# Fitting a minibinder to a LytTR-type protein

How can a small protein cover a surface that mixes greasy side chains, charged groups and strand edges in need of hydrogen bonds? That was the problem posed by this site on an HTH LytTR-type domain-containing protein from Liquorilactobacillus. The starting minibinder, 63 residues long, met it with two helices and a strand. Every structure and binding outcome here was computed, with nothing measured in an experiment.

Target sequence: MRVNFYIDPEHDEHVDFFLKRIEPWHQQIAVNLQQDTTFIWGYREETAAPLEFKKIIRFYTENKYVFCNTTSQGDFKVKMRIYQLVKQLPEQFIQVSSSEIVNFNFVDHLEMSSAGTIIIRLNNNQTALVSRRFVKELKRRLNL

Starting binder: DLNAEYDRALQLGYDALKKSGKDTPESRKRVRRILFIIFSFLFAQADKHDFSDLQIFIYLNLQ

Each design made one substitution in the template, meaning the best binder up to that point.

## K to H at position 48

Binder K48, in the second helix, had no lasting contact with the target. With histidine there, computed binding stayed level. The new ring found no steady partner either, which probably explains the indifference. The starting binder remained the template.

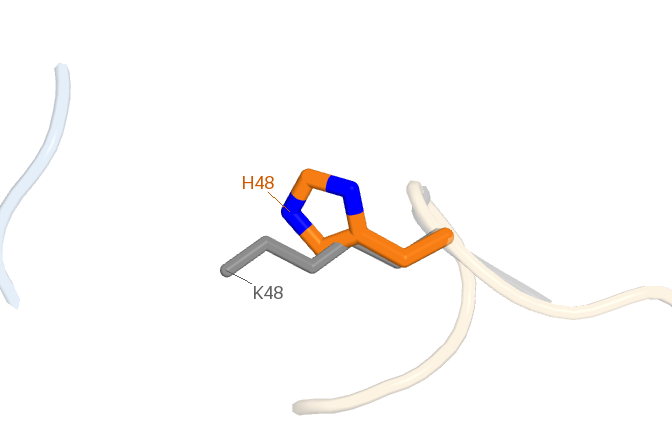
K to H at position 48, with the old side chain gray and the new one orange; target residues, blue in the close-ups, are too distant to appear here. Each close-up shows one of several predicted models, with close polar atoms joined by dashes; the description keeps to bonds found in a majority of the models.

## L to V at position 54

In the binder loop before the strand, L54 lay against target F17 and L19 and shared a backbone hydrogen bond with target R2. The modelled interface was about as good with valine. The shorter side chain lost F17 but kept L19 and the backbone bond, suggesting that the extra reach mattered little. The template kept leucine.

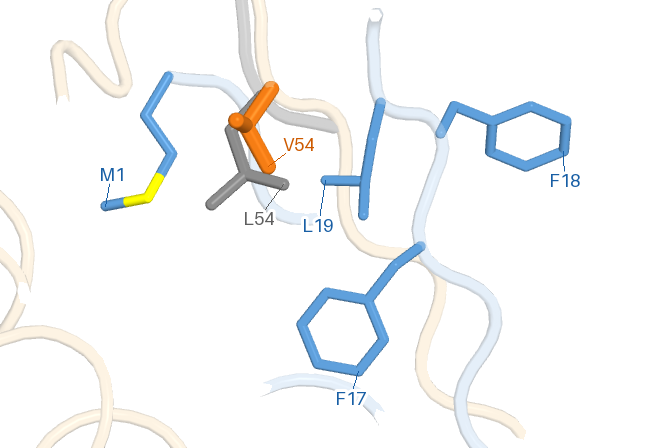
L to V at position 54, with target M1, F17, F18 and L19.

## I to L at position 58

I58 in the binder strand paired with the backbone of target N4 and Y6, while its side chain met target F5 and V15. Leucine was predicted to leave binding much the same and was not adopted. It preserved all these contacts, so the spot apparently accepted either branching pattern.

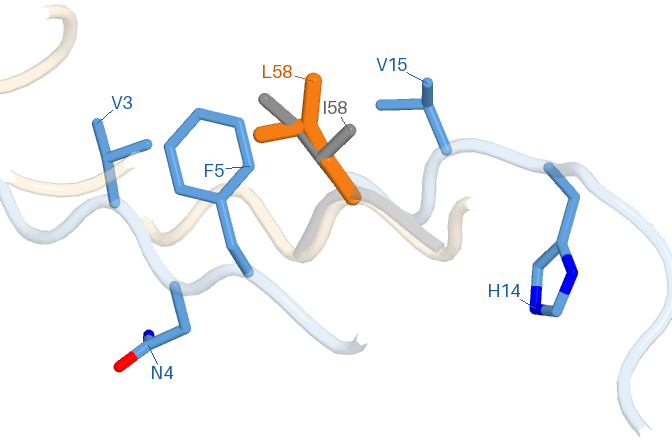
I to L at position 58, among target V3, N4, F5, H14 and V15.

## D to F at position 7

From the binder's first helix, D7 hydrogen-bonded to target Y83 and Q84 and rested against the tyrosine. Computed binding went down with phenylalanine, so aspartate stayed. The binder could no longer be placed reliably, leaving its new contacts unknown. A plausible cause is that a bulky, nonpolar ring cannot replace the hydrogen bonds of a carboxylate.

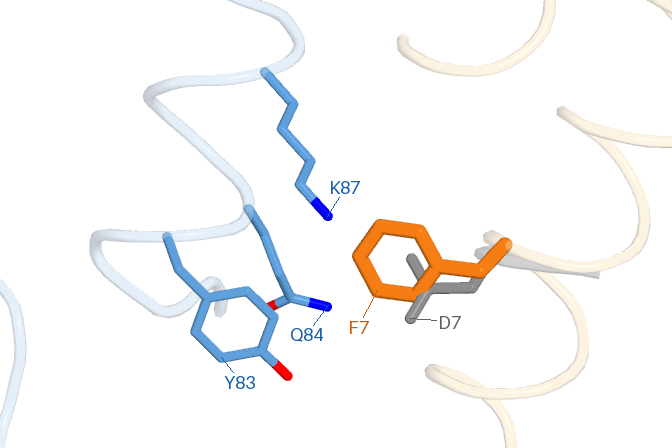
D to F at position 7, beside target Y83, Q84 and K87.

## K to M at position 22

The binder's loop residue K22 only grazed target I7. Methionine made no real difference to the modelled interface and was not retained. It too just brushed I7, probably too lightly to profit from being hydrophobic.

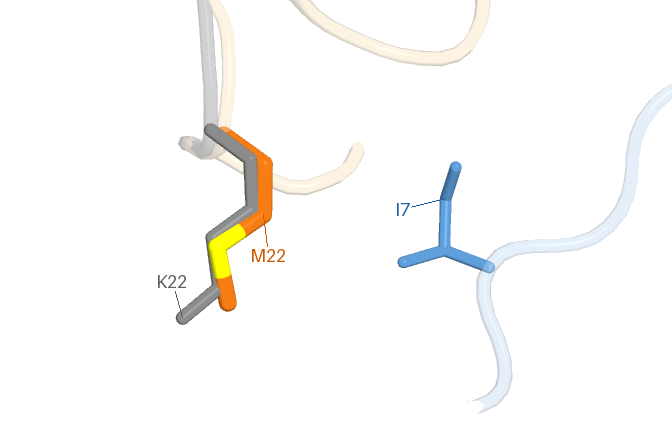
K to M at position 22, near target I7.

## Q to H at position 45

Q45, in the binder's second helix, leaned on target W25. Computed binding held steady with histidine, and the template was unchanged. The imidazole also lay against the tryptophan, apparently serving about as well as the amide.

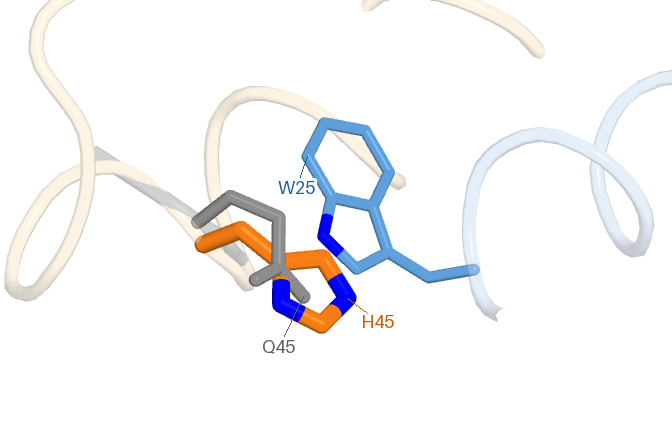
Q to H at position 45, with target W25.

## L to R at position 60

At the end of the binder strand, L60 touched target I7 and made backbone hydrogen bonds to target Y6 and D8. Arginine was predicted neither to strengthen nor to weaken binding appreciably, so leucine stayed. R60 kept those contacts and added a salt bridge to target E13. The cost of taking water away from the charges may have offset their attraction.

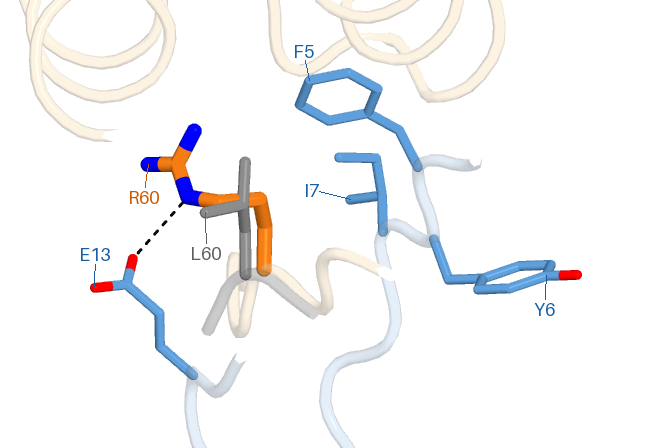
L to R at position 60, alongside target F5, Y6, I7 and E13.

## L to S at position 12

L12, on the binder's first helix, sat against target F5. Serine left the modelled interface on a par with the template and was not carried forward. It only skimmed target V3 and F5, but binder F39 now reached V3, and binder L2 and L54 reached target M1. These small adjustments may have compensated.

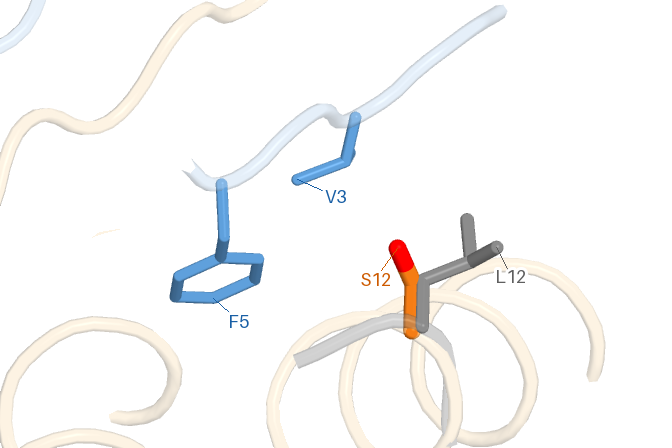
L to S at position 12, near target V3 and F5.

## F to H at position 39

Binder F39 extended from the second helix to target M1. The modelled interface deteriorated with histidine, and the template kept phenylalanine. No trustworthy bound arrangement emerged, so the reason is uncertain, but a smaller, more polar ring may be a poor partner for methionine.

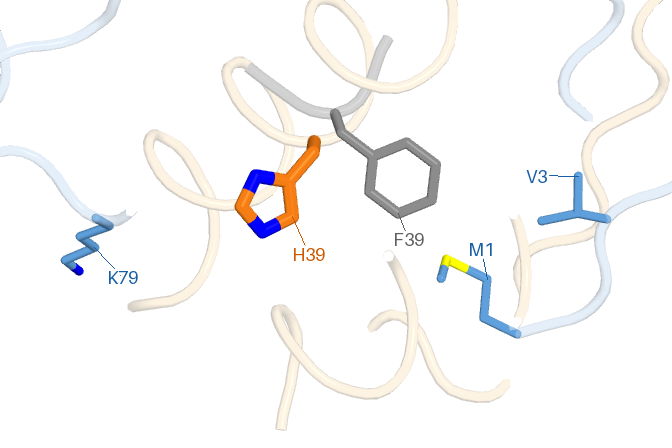
F to H at position 39, with target M1, V3 and K79.

## L to M at position 35

One turn earlier in that helix, binder L35 contacted target F5. Computed binding hardly moved with methionine, which was not adopted. It maintained the F5 contact, as might be expected of a hydrophobic side chain of similar size.

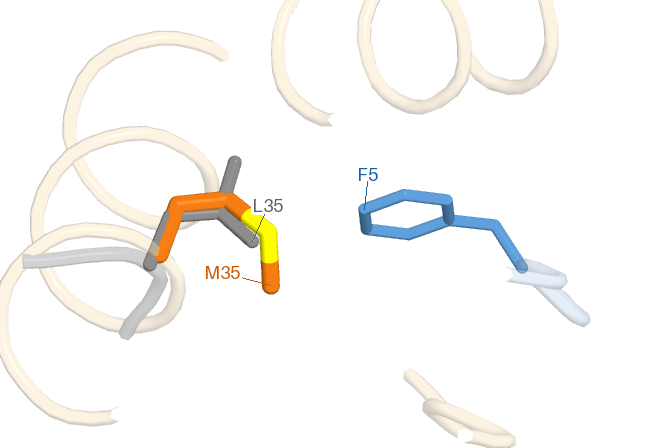
L to M at position 35, beside target F5.

## Q to L at position 45

This design returned to binder Q45 and its contact with target W25. With leucine, predicted binding was essentially unchanged, and glutamine stayed. Leucine met W25 just as glutamine and histidine had, suggesting that this contact was insensitive to polarity.

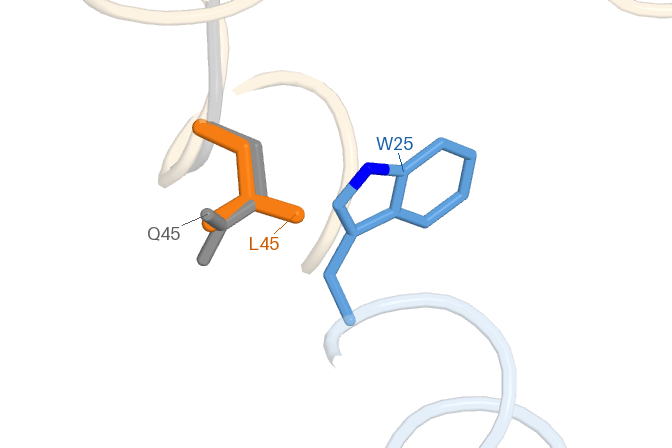
Q to L at position 45, next to target W25.

## R to T at position 33

R33, in the binder's second helix, lay against target D36 and formed a salt bridge with it. Threonine was predicted to strengthen binding greatly, and this design became the template.

T33 itself made only glancing contact with target T38 and Q88. Its neighbors gained more: binder F36 reached target T38, and binder I37 reached target D36 and T38. Meanwhile, binder R32 lost its packing against target Q88, and binder L54 parted from target L19. Removing the long arginine may have let the helix settle against the target loop carrying D36 and T38, a fit worth more than the salt bridge.

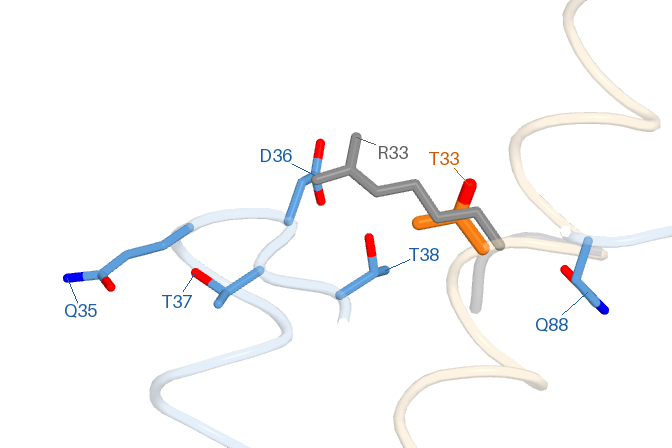
R to T at position 33, with target Q35, D36, T37, T38 and Q88.

## A to S at position 9

In the new template, A9 on the binder's first helix touched target V3. The modelled interface was comparable with serine, so alanine remained. Serine kept the V3 contact, probably because it is small enough to occupy nearly the same space.

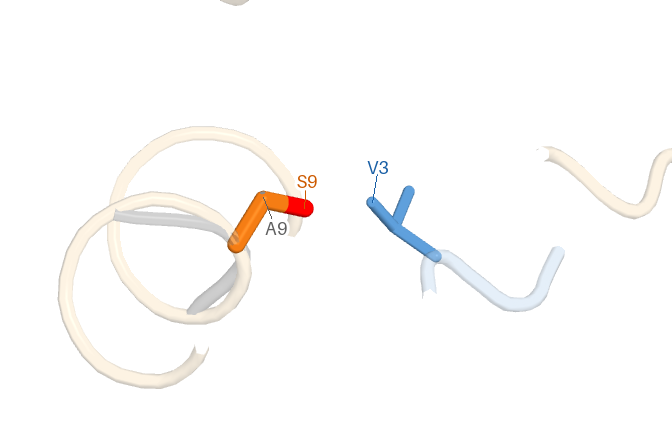
A to S at position 9, beside target V3.

## F to N at position 57

F57 in the binder strand lay across target N4, Y6 and F18, with its backbone bonded to target D16. Computed binding went up with asparagine, which joined T33 in the template.

N57 kept the backbone bond and the contacts with target Y6 and F18, and it now hydrogen-bonded to target N4. An amide probably suited that polar neighbor better than a phenyl ring did. The gain came even though binder F51 lost a backbone bond to target M1 and binder I56 lost contact with target V3.

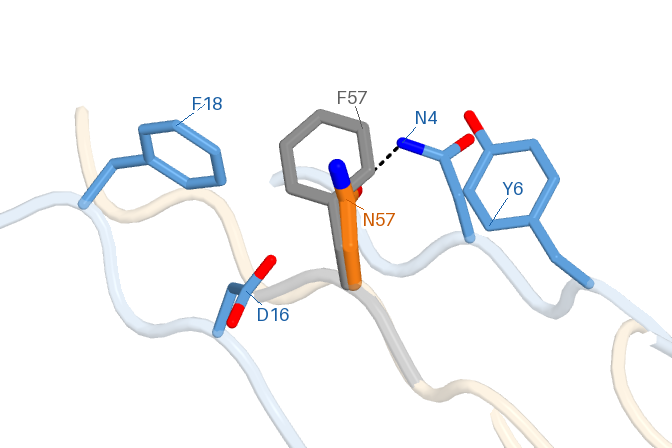
F to N at position 57, among target N4, Y6, D16 and F18.

## Y to V at position 59

Further along the strand, binder Y59 contacted target Y6 and H14 and paired with the backbone of H14. Valine had little effect on predicted binding and was not taken forward. It preserved these interactions, suggesting that a compact, strand-friendly residue could stand in for the ring.

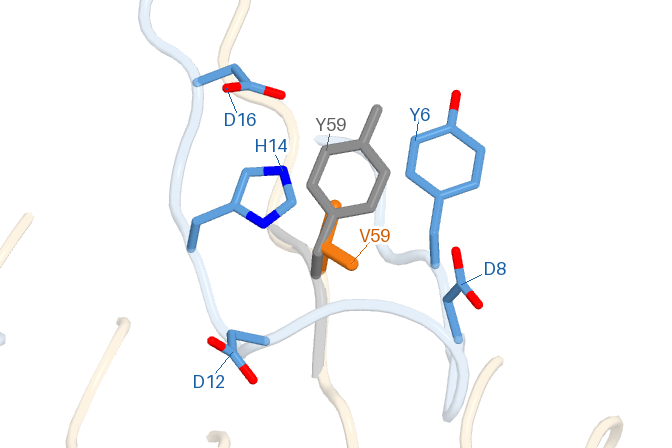
Y to V at position 59, with target Y6, D8, D12, H14 and D16.

## I to Y at position 34

Binder I34, in the second helix, nestled against target L33. Tyrosine was predicted to weaken binding, so the template kept isoleucine. Y34 still touched L33, reached target V15 and hydrogen-bonded to target E13. Elsewhere, however, binder Y6, L12 and I37 lost their packing against target Q88, F5 and D36, respectively. The larger ring may have won its local contacts by nudging both helices out of place.

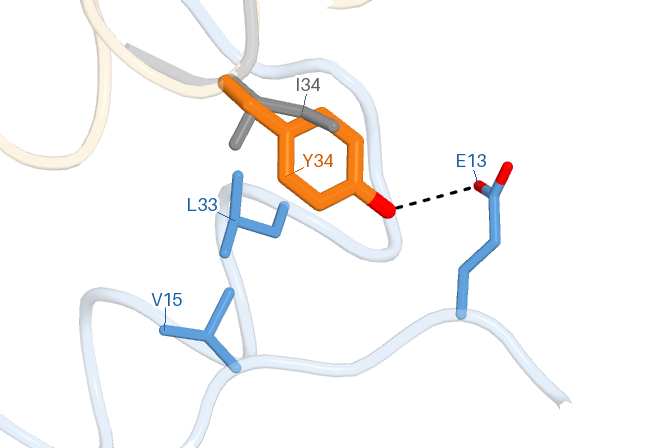
I to Y at position 34, near target E13, V15 and L33.

## R to W at position 32

Also in the second helix, binder R32 hydrogen-bonded through its side chain to the backbone of target K87, and through its own backbone to target Q88. With tryptophan the modelled interface deteriorated sharply, and the substitution was dropped. W32 rested on Q88 but made neither bond. Hydrogen bonds from binder Y6 to target Q88 and from the backbone of binder F43 to target K79 also vanished. The rigid indole probably could not mimic arginine's flexible polar reach and disturbed the surrounding network.

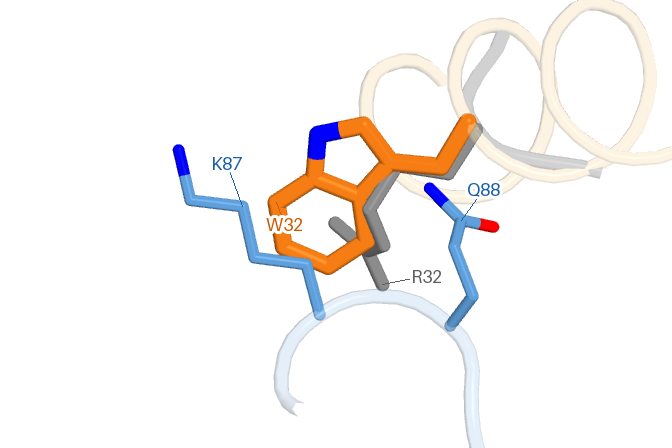
R to W at position 32, beside target K87 and Q88.

## R to T at position 33 with F to N at position 57

The best design overall carried these two substitutions. Its computed binding was far above that of the starting binder, and its interface was predicted with confidence.

Final binder: DLNAEYDRALQLGYDALKKSGKDTPESRKRVRTILFIIFSFLFAQADKHDFSDLQINIYLNLQ

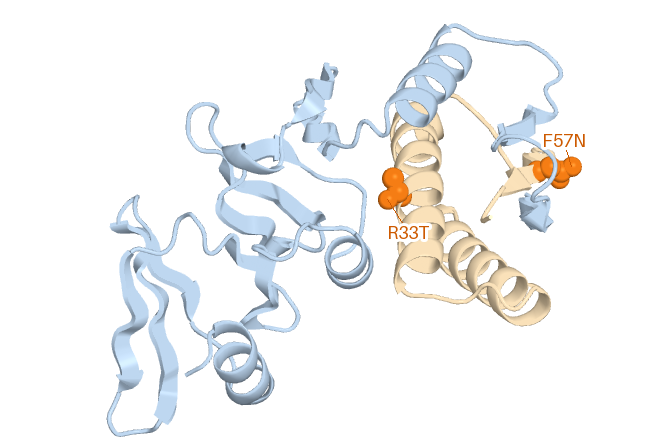
The final complex, with the target pale blue, the binder pale orange and the substituted side chains T33 and N57 as orange spheres.

## What the predictions favor

In the models, a hydrophobic face on the binder's second helix carried much of the interface. Binder F36, I37 and F41 covered target residues including F53, L33 and W41, supported by binder I34, L35, I38, F39 and L42. The predictions favor phenylalanine over histidine at position 39 and isoleucine over the bulkier tyrosine at 34. At 33 they strongly favor threonine over arginine, apparently because a small residue lets its neighbors fit more closely.

Binder residues 54 to 60 supplied backbone hydrogen bonds to the target strands on either side. Side chains there had some latitude, with alternatives tolerated at 54, 58, 59 and 60. At 57, the preferred residue was asparagine, which could bond to target N4.

Near target Y83, Q84, K87 and Q88, the predictions favor keeping the hydrogen-bonding side chains of binder D7 and R32 and avoiding large aromatic replacements. An extra salt bridge or hydrogen bond did not by itself ensure better computed binding, so a new contact is best judged together with its effect on the rest of the interface.